# Design review: a three-helix minibinder against a YgjP-like metallopeptidase domain

The target is the YgjP-like metallopeptidase domain-containing protein from Candidatus Shapirobacteria.

Target sequence: MEKFKVVVLKSENILGWRLKIVDNKTVEIRAGLFTDWRKVIKEKKDWIEKRLKKMPEIKKINELDKLVILGEEYKVNITMGKNDSLNIFEDKKEIYVRSKRLTEKYLKKLIDKKMRPMALKIIREEVNRLAATHKIRVGSIKIKNQKTRFGSCSSRGNLNFNWQIILFPNDKFEHVILHELTHILVKNHSRGFWEKLKEMDSNCVQNNRWLKREGAKKFIV

Starting binder, 65 residues: QVDPNSALGKLFDSLIAEALKIARSDFSVEEATRAVEAFQDYLGALLTPEQMEQLKEYARRKAAQ

Predicted starting complex, target first:
């Protein structure tokens, strides 16, 4: 009655074993042929389960059936076809992805490429609204691939964002934008930075904590 | 404890050789899983629990050389 899948691989160390957590459902054991791997899994069950819980949830991109954008749920329809396209029907709350290939890598590149223009429009509108509210002058606003952070601000006030922040809850999406706007006023993460950000976002501590724990888990590409 | 020149020692040498052959084979993941399980089932049918422990100790001593 295992909560997880075990993948058994062979090892030239015929008495040895090694465990690897592959994803949030799967452990791999590389075991020598004289090693009782079932006994090892049983003895290490608690350790395995703790590690699995820390892993991001697996979602294969071709199984994506819904997406939340600006708090609105869209049904996602992915089909194979002769030409690549991604169409968003706001009135129906539907997204249609047509792709020449349904492999993980190909689909991720297609979705990434096709979503960027709409995401940029959404991000620019919110940046301009919040900047006007807080009387902050902004330079350029661009999309960049930033896997380790959600946005950045240059010394000249030019802002860059990971487009996938539009997949966040609205208050977290706004917090990312306010964080980068605050950098125009305060360049480092000093006490002055956080005091200013808290003035703009009354839930700053909670939102920052959520982004640290949950933000990257919302990314689909 | 098991004498390498005894019948049991020769059997153990053949089992170690077969295990290494399987370990070094170019198997897919599915093939490797089946091969590991099949070989371990074979050992369980061939050897008593005491002999299995003797095999492990014998293999450990050979690896230390």
């Amino acid at each position: 009655m295992e909560k997880f899948k075990v993948v058994v691989l062979k090892s030239e160390n015929i008495l040895g074993w090694r465990l690897k957590i592959v994803d949030n459902k799967t452990v791999e054991i590389r075991a020598g042929l004289f090693t009782d791997w079932r006994k090892v899994i049983k003895e290490k069950k608690d350790w395995i389960e703790k590690r699995l819980k820390k892993m991001p949830e697996i979602k294969k991109i071709n199984e994506l059936d819904k997406l939340v954008i600006l708090g609105e749920e869209y049904k996602v329809n992915i089909t194979m076809g002769k030409n690549d396209s991604l169409n968003i029907f706001e009135d129906k709350k539907e997204i249609y992805v047509r792709s020449k290939r349904l492999t993980e890598k190909y689909l991720k590149k297609l979705i990434d490429k096709k979503m960027r223009p709409m995401a940029l429009k959404i991000i620019r509108e919110e940046v301009n609204r919040l900047a006007a509210t807080h009387k902050i002058r902004v330079g350029s606003i661009k999309i960049k691939n930033q896997k380790t952070r959600f946005g950045s601000c240059s010394s000249r006030g030019n802002l860059n964002f990971n487009w996938q922040i539009i997949l966040f809850p609205n208050d977290k999406f706004e917090h990312v934008i306010l964080h980068e706007l605050t950098h125009i006023l305060v360049k480092n993460h000093s006490r002055g930075f956080w005091e200013k950000l808290k003035e703009m976002d009354s839930n700053c501590v909670q939102n920052n904590r959520w982004l640290k724990r949950e933000g990257a888990k919302k990314f689909i590409v | 404890q098991v004498d390498p020149n005894s019948a049991l020692g020769k059997l153990f040498d053949s089992l170690i050789a077969e295990a290494l052959k399987i370990a070094r084979s170019d198997f897919s993941v599915e093939e490797a899983t089946r091969a590991v399980e099949a070989f371990q089932d074979y050992l369980g049918a061939l050897l008593t629990p005491e002999q299995m422990e003797q095999l492990k100790e014998y293999a450990r001593r050979k690896a230390a050389q």

Every structure, contact and binding effect described here is a computed prediction; nothing has been measured in a laboratory.

## 1. p.Lys56Arg

The first template is the starting binder. Its Lys56 sits on helix 3 and packs against the target's Leu15. This step replaces it with the other common positively charged side chain.

p.Lys56Arg vs. the template: predicted equivalent. The template keeps Lys56.

In the model, Arg56 still packs on the target's Leu15, and its side chain adds a hydrogen bond to the backbone of Phe34. Elsewhere, the binder's Arg24 loses its salt bridge with the target's Glu12, and Val29 loses its packing on Leu9. A plausible reading is that the new bond and these losses roughly cancel.

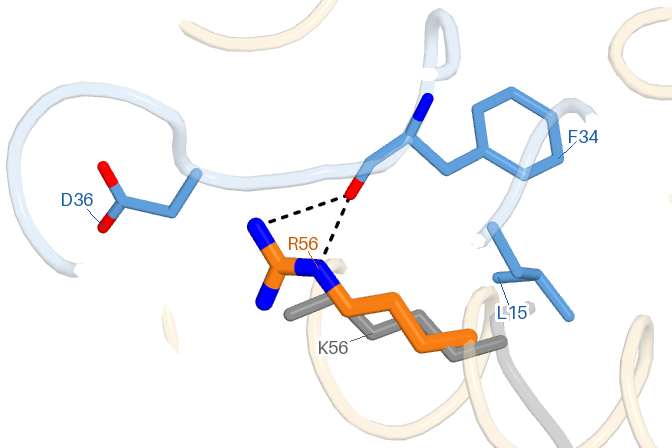
Close-up of p.Lys56Arg, with the old side chain in gray, the new one in orange and the target's Leu15, Phe34 and Asp36 in blue. Only one of the repeated predictions is pictured each time, with dashes for its possible hydrogen bonds; the text goes by what most predictions agree on, which may be fewer bonds.

## 2. p.Leu20Arg/p.Ala32Ser

Leu20, on helix 1, packs on the target's Ile14. Ala32, on helix 2, packs on the target's Lys10. Here both become polar: one gains a long charged side chain, the other a small hydroxyl.

Our model suggests that p.Leu20Arg/p.Ala32Ser enhances recognition of the target, and the double mutant becomes the template.

Arg20 keeps the contact with Ile14. Ser32 packs on the target's Leu9, and its side chain hydrogen-bonds to the backbone of Lys10. The binder's Ala19 now also reaches Ile14, and Lys56 reaches Phe34. On the other side of the ledger, Arg24 loses its contacts with Glu12, and Gln40 loses a hydrogen bond to the backbone of Leu33. The serine's bond probably helps, since alanine has no side-chain group that could make one, but the two mutations are not separated.

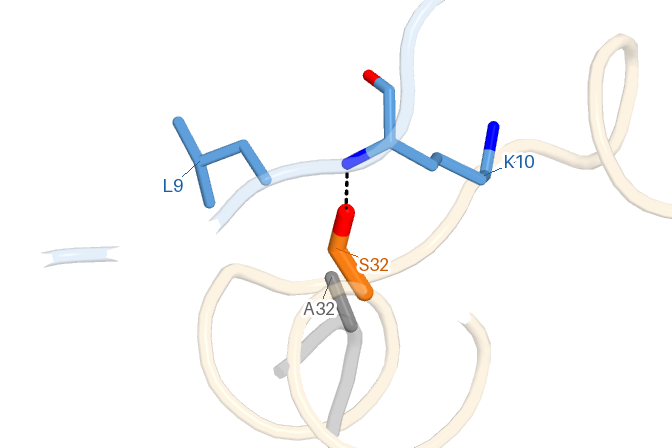
Close-up of p.Ala32Ser beside the target's Leu9 and Lys10.

## 3. p.Ile22Asp/p.Gln40Ile

Ile22, on helix 1, packs on the target's Leu33. Gln40, on helix 2, uses its side chain to hydrogen-bond to the backbone of Thr35. The step puts a charge at the first position and a purely hydrophobic side chain at the second.

The binder with p.Ile22Asp/p.Gln40Ile is predicted to underperform the template by a wide margin, so neither mutation is kept.

The model does not settle on a reliable placement for this variant, so no new contacts can be read from it. The likely trouble is a mismatch at both sites: aspartate is a poor partner for Leu33, and isoleucine cannot replace glutamine's hydrogen bond. How much each contributes is unknown.

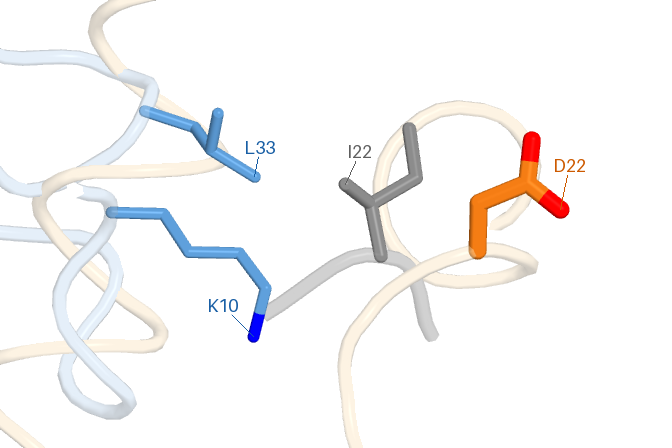
Close-up of p.Ile22Asp, laid onto the earlier design's pose, near the target's Lys10 and Leu33.

## 4. p.Ile16Val/p.Phe39Ile

Both positions are hydrophobic and stay so. Ile16, on helix 1, packs on the target's Phe34; Phe39, on helix 2, packs on Leu33 and Phe34. Each receives a smaller side chain.

For the p.Ile16Val/p.Phe39Ile variant, we'd expect binding to be far weaker than the template's. The template is unchanged.

Again the predicted pose is too uncertain to give contacts. One inference is that the smaller side chains, one of them also without its aromatic ring, fill the space around Phe34 less well. The pair does not show which change matters more.

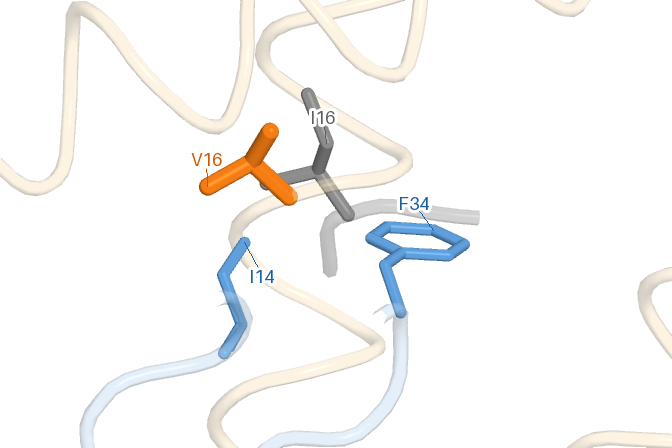
Close-up of p.Ile16Val next to the target's Ile14 and Phe34.

## 5. p.Ala23His/p.Thr33Val

Ala23 lies near the end of helix 1, where its backbone hydrogen-bonds to the target's Lys10 and its small side chain packs on Glu12. Thr33, on helix 2, hydrogen-bonds through its side chain to the backbone of Val8. The step enlarges the first residue and removes the hydroxyl from the second.

What p.Ala23His/p.Thr33Val does, basically, is reduce predicted binding, and sharply. Ala23 and Thr33 remain.

No dependable pose emerges, so the new contacts are unknown. Valine is close to threonine in size but cannot make its side-chain hydrogen bond, which may be part of the cost; the bulkier histidine may be another part.

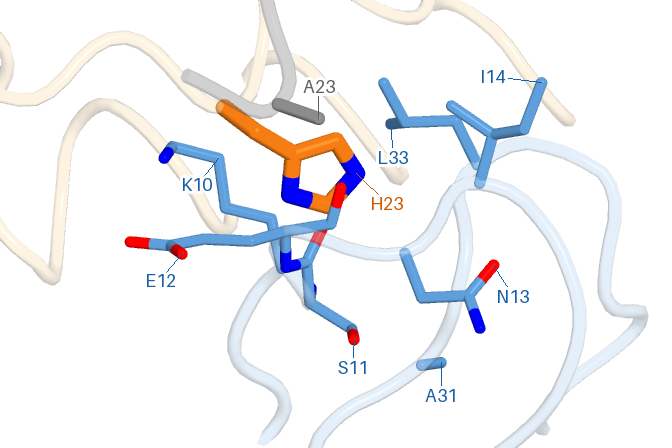
Close-up of p.Ala23His, laid onto the earlier design's pose, among target residues including Lys10, Glu12 and Leu33.

## 6. p.Val29Arg

Val29 is on helix 2 and packs on the target's Leu9. This single mutation swaps a compact hydrophobic side chain for a long, positively charged one. The target offers both charges nearby, in Glu28 and Arg30.

Versus the template, the p.Val29Arg variant is probably the stronger binder, and Arg29 is carried forward.

The modelled arginine keeps the packing on Leu9 and forms a salt bridge with Glu28, although it also lies close to the like-charged Arg30. Gln40 regains its hydrogen bond to the backbone of Leu33, while Ala59 loses contact with Leu15. The simplest inference is that the attraction to Glu28 outweighs the repulsion from Arg30.

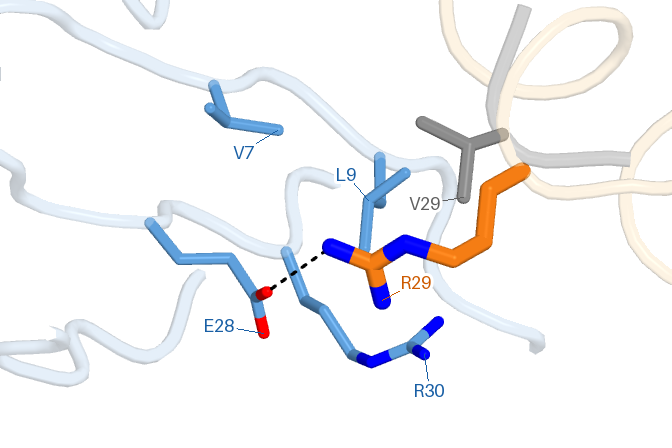
Close-up of p.Val29Arg with the target's Val7, Leu9, Glu28 and Arg30.

## 7. p.Phe39Met/p.Leu55Met

Phe39, on helix 2, packs on the target's Leu33 and Phe34. Leu55, on helix 3, also packs on Phe34. Both become methionine, which is hydrophobic and flexible.

p.Phe39Met/p.Leu55Met vs. the template: predicted equivalent. The template retains Phe39 and Leu55.

Met39 holds on to Leu33 but no longer packs on Phe34, while Met55 keeps its contact with Phe34. Val36 loses Leu33, and Gln40 again loses its bond to the Leu33 backbone. Given these losses, the contacts alone do not explain why the prediction holds level.

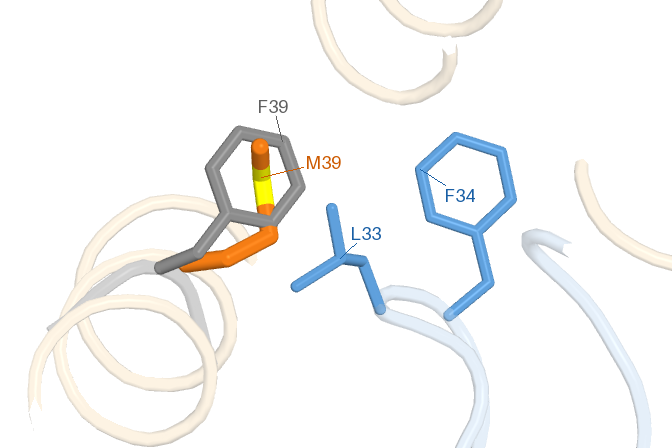
Close-up of p.Phe39Met and the target's Leu33 and Phe34.

## 8. p.Leu55Phe

Leu55 appears again, this time alone. It still packs on the target's Phe34 from helix 3, and the mutation brings a second aromatic ring to that contact.

Our model suggests that p.Leu55Phe strongly hinders recognition of the target. Leucine stays in the template.

The variant has no trustworthy pose, so its contacts cannot be described. Because this is a single mutation, the predicted loss belongs to it. Phenylalanine is bulkier and more rigid than leucine, and a likely explanation is that the space facing Phe34 cannot accommodate it.

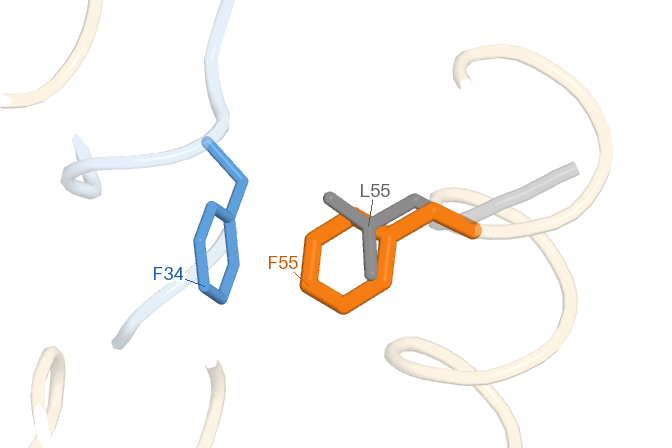
Close-up of p.Leu55Phe facing the target's Phe34.

## 9. p.Phe27Leu/p.Lys56Arg

Phe27 sits in the loop between helices 1 and 2 and packs on the target's Lys10. Lys56, on helix 3, packs on Leu15 and Phe34. The step trims the loop residue and brings back the arginine from step 1, now in a different template.

The binder with p.Phe27Leu/p.Lys56Arg is predicted to outbind the template, and it takes over that role.

Leu27 preserves the contact with Lys10. Arg56 packs on Leu15 and hydrogen-bonds through its side chain to the backbone of Phe34. That extra bond may contribute, but p.Lys56Arg alone looked neutral in the starting binder, and p.Phe27Leu is never seen by itself. The credit stays with the pair.

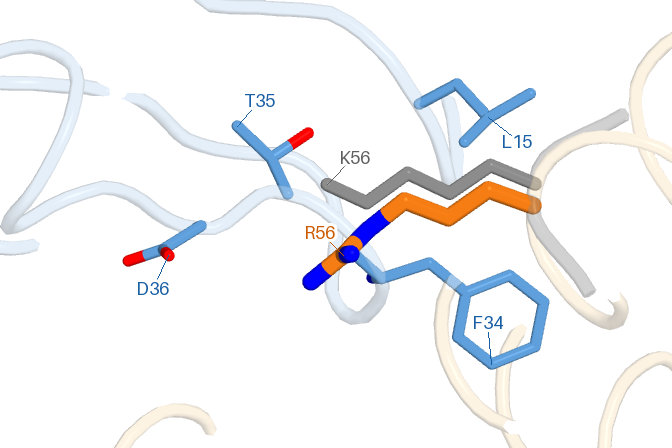
Close-up of p.Lys56Arg with the target's Leu15, Phe34, Thr35 and Asp36.

## 10. p.Ala19Phe/p.Gln40Ile

Ala19, on helix 1, is small but well placed, packing on the target's Ile14, Leu33 and Phe34. Gln40 hydrogen-bonds to the backbone of Leu33 and Thr35 and to Trp37. The mutations put a large ring at position 19 and isoleucine at position 40.

For the p.Ala19Phe/p.Gln40Ile variant, we'd expect binding to be far weaker than the template's. Both original residues stay.

No reliable arrangement is predicted. A large ring probably crowds a spot where alanine already touches three target residues, and isoleucine gives up glutamine's hydrogen bonds. The two effects cannot be told apart.

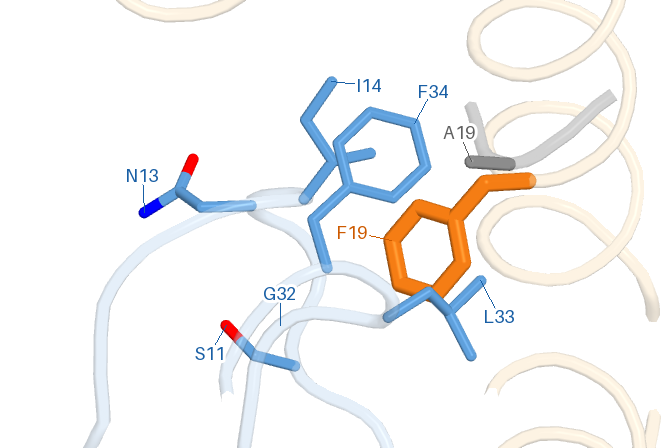
Close-up of p.Ala19Phe, laid onto the earlier design's pose, around target residues including Ile14, Leu33 and Phe34.

## 11. p.Ala19Val/p.Ser25Asp

Position 19 now receives a more modest enlargement. Ser25, in the loop after helix 1, makes a backbone hydrogen bond to the target's Lys10, and it changes to a negatively charged residue.

What p.Ala19Val/p.Ser25Asp does, basically, is reduce predicted binding by a large amount. The template does not change.

Yet the contacts at both sites survive: Val19 packs on Ile14, Leu33 and Phe34, and Asp25 keeps the backbone bond to Lys10. Arg56 even gains packing on the target's Asp36, while Ile16 loses Ile14. These contacts do not account for so large a drop.

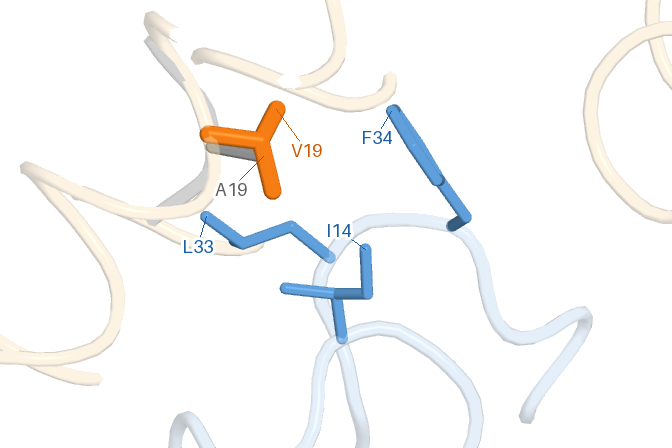
Close-up of p.Ala19Val beside the target's Ile14, Leu33 and Phe34.

## 12. p.Ala35Met/p.Leu55Phe

Ala35, on helix 2, is only marginally in touch with the target's Leu33. Leu55 packs on Phe34 as before. The step lengthens the first side chain and repeats the phenylalanine at position 55.

Versus the template, the p.Ala35Met/p.Leu55Phe variant is probably much the weaker binder, and it is not carried forward.

Its pose is too unsure to interpret. Since p.Leu55Phe alone already gave a large predicted loss in an earlier template, it may well be enough to explain this one. The effect of p.Ala35Met remains open.

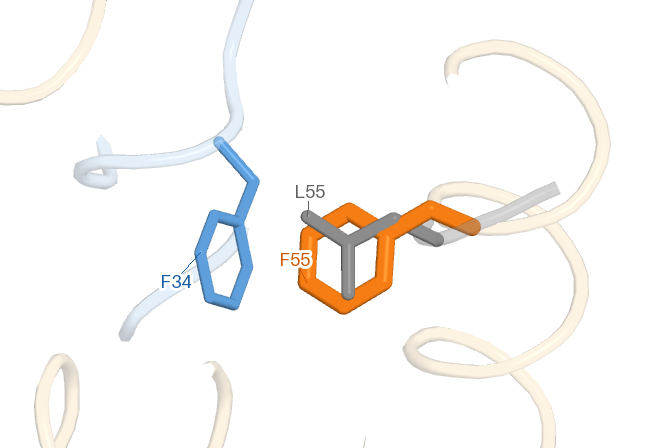
Close-up of p.Leu55Phe with the target's Phe34.

## 13. p.Arg29Pro/p.Val36Asn

Arg29 packs on the target's Leu9 and pairs with Glu28, close to the like-charged Arg30. Val36, farther along helix 2, packs on Val8, Lys10 and Leu33. They become proline and asparagine.

p.Arg29Pro/p.Val36Asn vs. the template: predicted far weaker. Arg29 and Val36 are retained.

The model offers no pose firm enough to list contacts. Proline removes the charge that pairs with Glu28, and asparagine puts a polar group where valine had hydrophobic neighbors; either could plausibly hurt, and the step does not separate them.

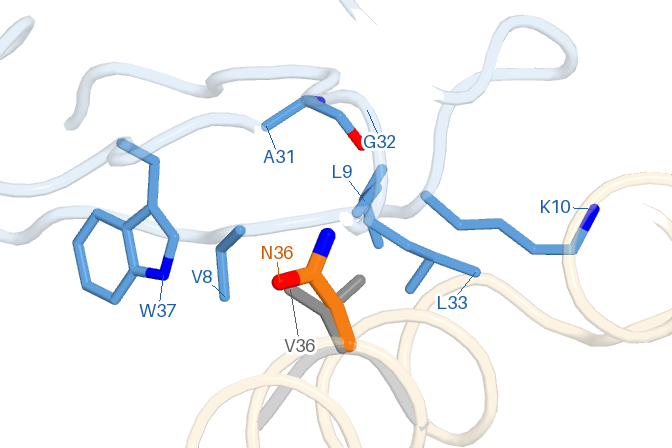
Close-up of p.Val36Asn, laid onto the earlier design's pose, near target residues including Val8, Lys10 and Leu33.

## 14. p.Ala19Met/p.Met52Gln

Ala19 still packs on the target's Ile14, Leu33 and Phe34. Met52, on helix 3, packs on Phe34. One position gains a long hydrophobic side chain, and the other turns polar.

Our model suggests that p.Ala19Met/p.Met52Gln greatly hinders recognition of the target, so the template stands.

Met19 reproduces all three of alanine's contacts, but Gln52 finds no lasting partner on the target. Losing a hydrophobic contact with Phe34 is a reasonable explanation, though a contribution from the larger residue at 19 cannot be excluded.

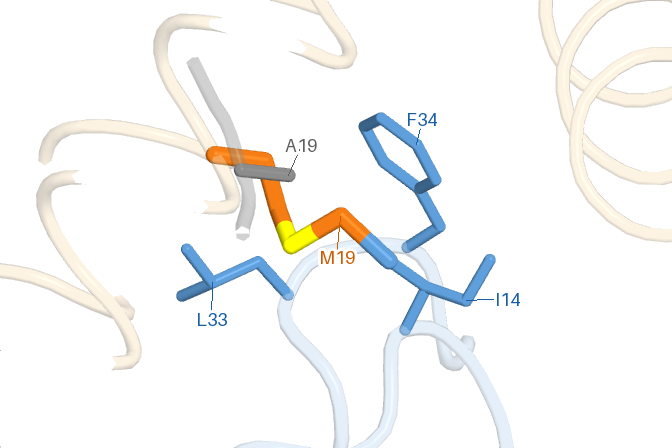
Close-up of p.Ala19Met and the target's Ile14, Leu33 and Phe34.

## 15. p.Val36Ile/p.Glu37Leu

Val36 packs on the target's Val8, Lys10 and Leu33. Its neighbor Glu37 only grazes Val8 in the current template. The step slightly enlarges the first residue and makes the second hydrophobic.

The binder with p.Val36Ile/p.Glu37Leu is predicted to outbind the template and replaces it.

Ile36 keeps valine's contacts and adds the target's Ala31. The binder's Leu37 packs on the target's Val8 and Trp37. Greater hydrophobic contact is the likely reason, shared between two mutations that are not tested apart.

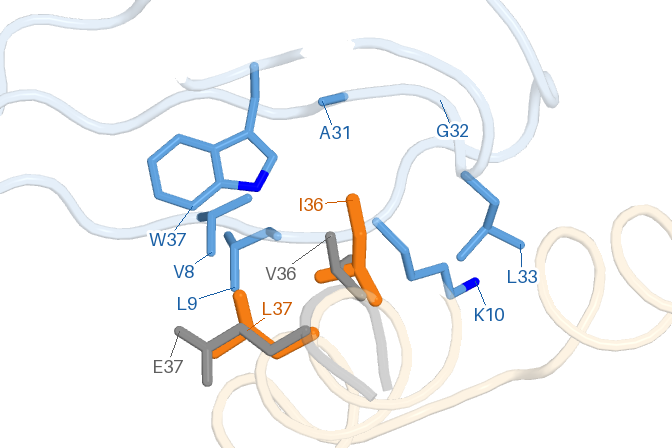
Close-up of p.Val36Ile and p.Glu37Leu among target residues including Val8, Ala31, Leu33 and Trp37.

## 16. p.Ala23Tyr/p.Arg56Lys

Ala23 makes its backbone hydrogen bond to the target's Lys10 and packs on Glu12. Arg56 packs on Leu15 and hydrogen-bonds to the backbone of Phe34. The first becomes a large aromatic residue, and the second reverts to lysine.

For the p.Ala23Tyr/p.Arg56Lys variant, we'd expect binding to be far weaker than the template's. Ala23 and Arg56 stay in place.

There is no settled pose to examine. Lysine and arginine looked interchangeable at position 56 in the starting binder, so the bulk of tyrosine at 23 is the likelier problem, though this template is different and the step does not prove it.

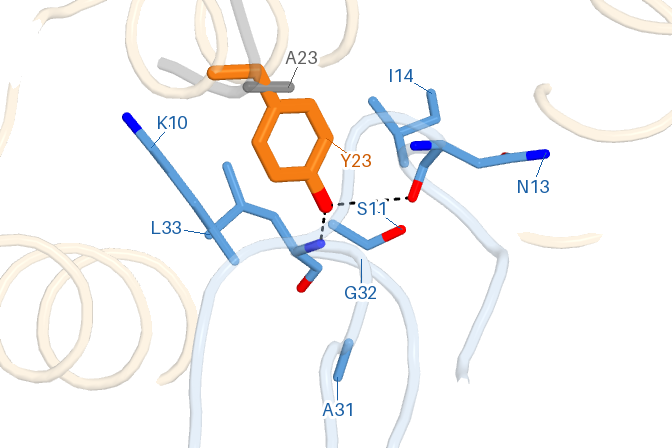
Close-up of p.Ala23Tyr around target residues including Lys10, Ile14 and Leu33.

## 17. p.Thr33Tyr/p.Gln40Trp

Thr33 hydrogen-bonds through its side chain to the backbone of the target's Val8. Gln40 does the same with the backbone of Leu33 and Thr35, and also bonds to Trp37. Both are exchanged for large aromatic residues.

What p.Thr33Tyr/p.Gln40Trp does, basically, is cut predicted binding heavily. The template keeps Thr33 and Gln40.

Tyr33 packs on Val8 without the hydrogen bond. Trp40 retains the bond to the Leu33 backbone and packs on Thr35 and Asp36, but loses the other two bonds. Ile36 gains Leu9 and loses Ala31, and Ile16 loses Ile14. The added packing probably does not repay the lost hydrogen bonds.

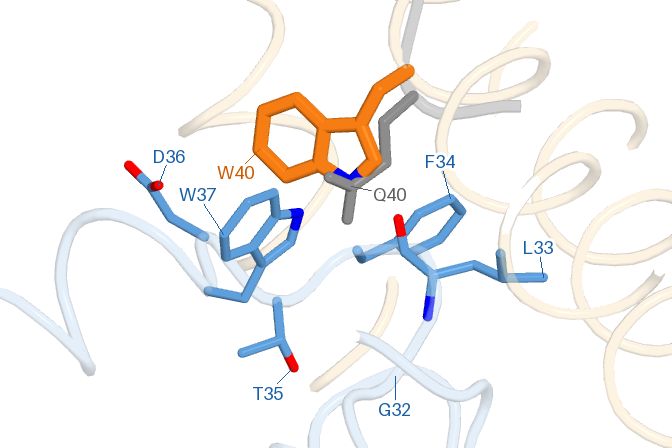
Close-up of p.Gln40Trp with target residues including Leu33, Thr35, Asp36 and Trp37.

## 18. p.Ile36Thr/p.Leu43Ala

Ile36 packs on the target's Val8, Lys10, Ala31 and Leu33. Leu43, toward the end of helix 2, packs on Phe34. The step makes the first residue smaller and more polar and cuts the second back to alanine.

Versus the template, the p.Ile36Thr/p.Leu43Ala variant is probably much the weaker binder. Neither mutation is adopted.

Thr36 keeps Val8 and Leu33 and gains a side-chain hydrogen bond to the backbone of Lys10, but Ala43 has no steady contact with the target. Gln40 picks up a bond to the backbone of Gly32, and Ile16 loses Ile14. The new hydrogen bonds probably cannot offset the lost hydrophobic contact.

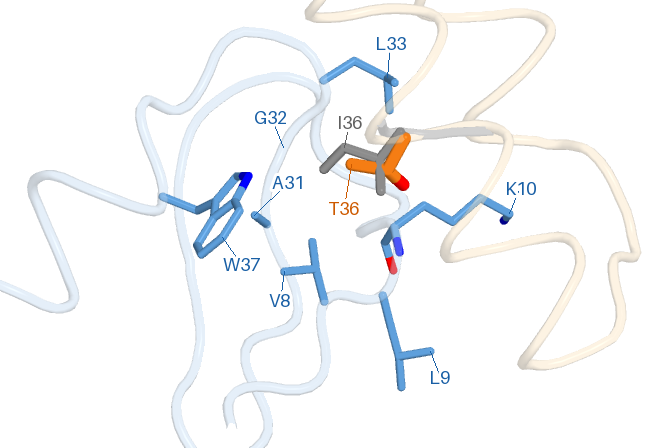
Close-up of p.Ile36Thr near target residues including Val8, Lys10, Ala31 and Leu33.

## The resulting design

The best design is the template from step 15. It carries p.Leu20Arg, p.Phe27Leu, p.Val29Arg, p.Ala32Ser, p.Val36Ile, p.Glu37Leu and p.Lys56Arg, and is predicted to bind far more strongly than the starting binder.

Final binder sequence: QVDPNSALGKLFDSLIAEARKIARSDLSREESTRAILAFQDYLGALLTPEQMEQLREYARRKAAQ

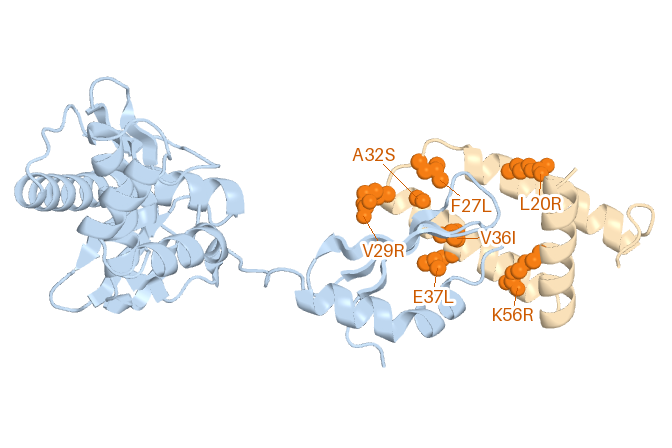
The whole final complex, with the target in pale blue, the binder in pale orange and the side chains that differ from the start as orange spheres.

## What this target wants from a binder

The predictions favor a hydrophobic surface built around the target's Phe34 and Leu33. Ile16, Phe39, Leu43, Met52 and Leu55 all pack on Phe34, and Ile22 and Phe39 on Leu33. Shape matters as well as hydrophobicity: at position 55, phenylalanine alone is costly, while methionine is tolerated alongside methionine at 39. Cutting back or polarizing positions 16, 22, 39, 43 or 52 accompanies large predicted losses, but always in pairs.

Along the target's strands, helix 2 does best with mixed chemistry. Thr33 and Gln40 offer side-chain hydrogen bonds to the target's backbone, and every replacement tried at either position comes with a large loss, though never alone. Ser32 adds another such bond. Position 36 favors isoleucine over polar residues, and leucine at 37 suits the target's Val8 and Trp37, again with shared credit. Arginine at 29, facing Glu28, has the clearest individual support.

Positions 19 and 23 are best left as alanine: every larger residue tried there coincides with a large loss, always beside a second mutation. Position 56 wants a positive charge, with no firm preference between lysine and arginine. What to avoid, then, is bulk at 19, 23 and 55, polar groups facing Leu33 and Phe34, and hydrophobic swaps that sacrifice the hydrogen bonds of Thr33 and Gln40.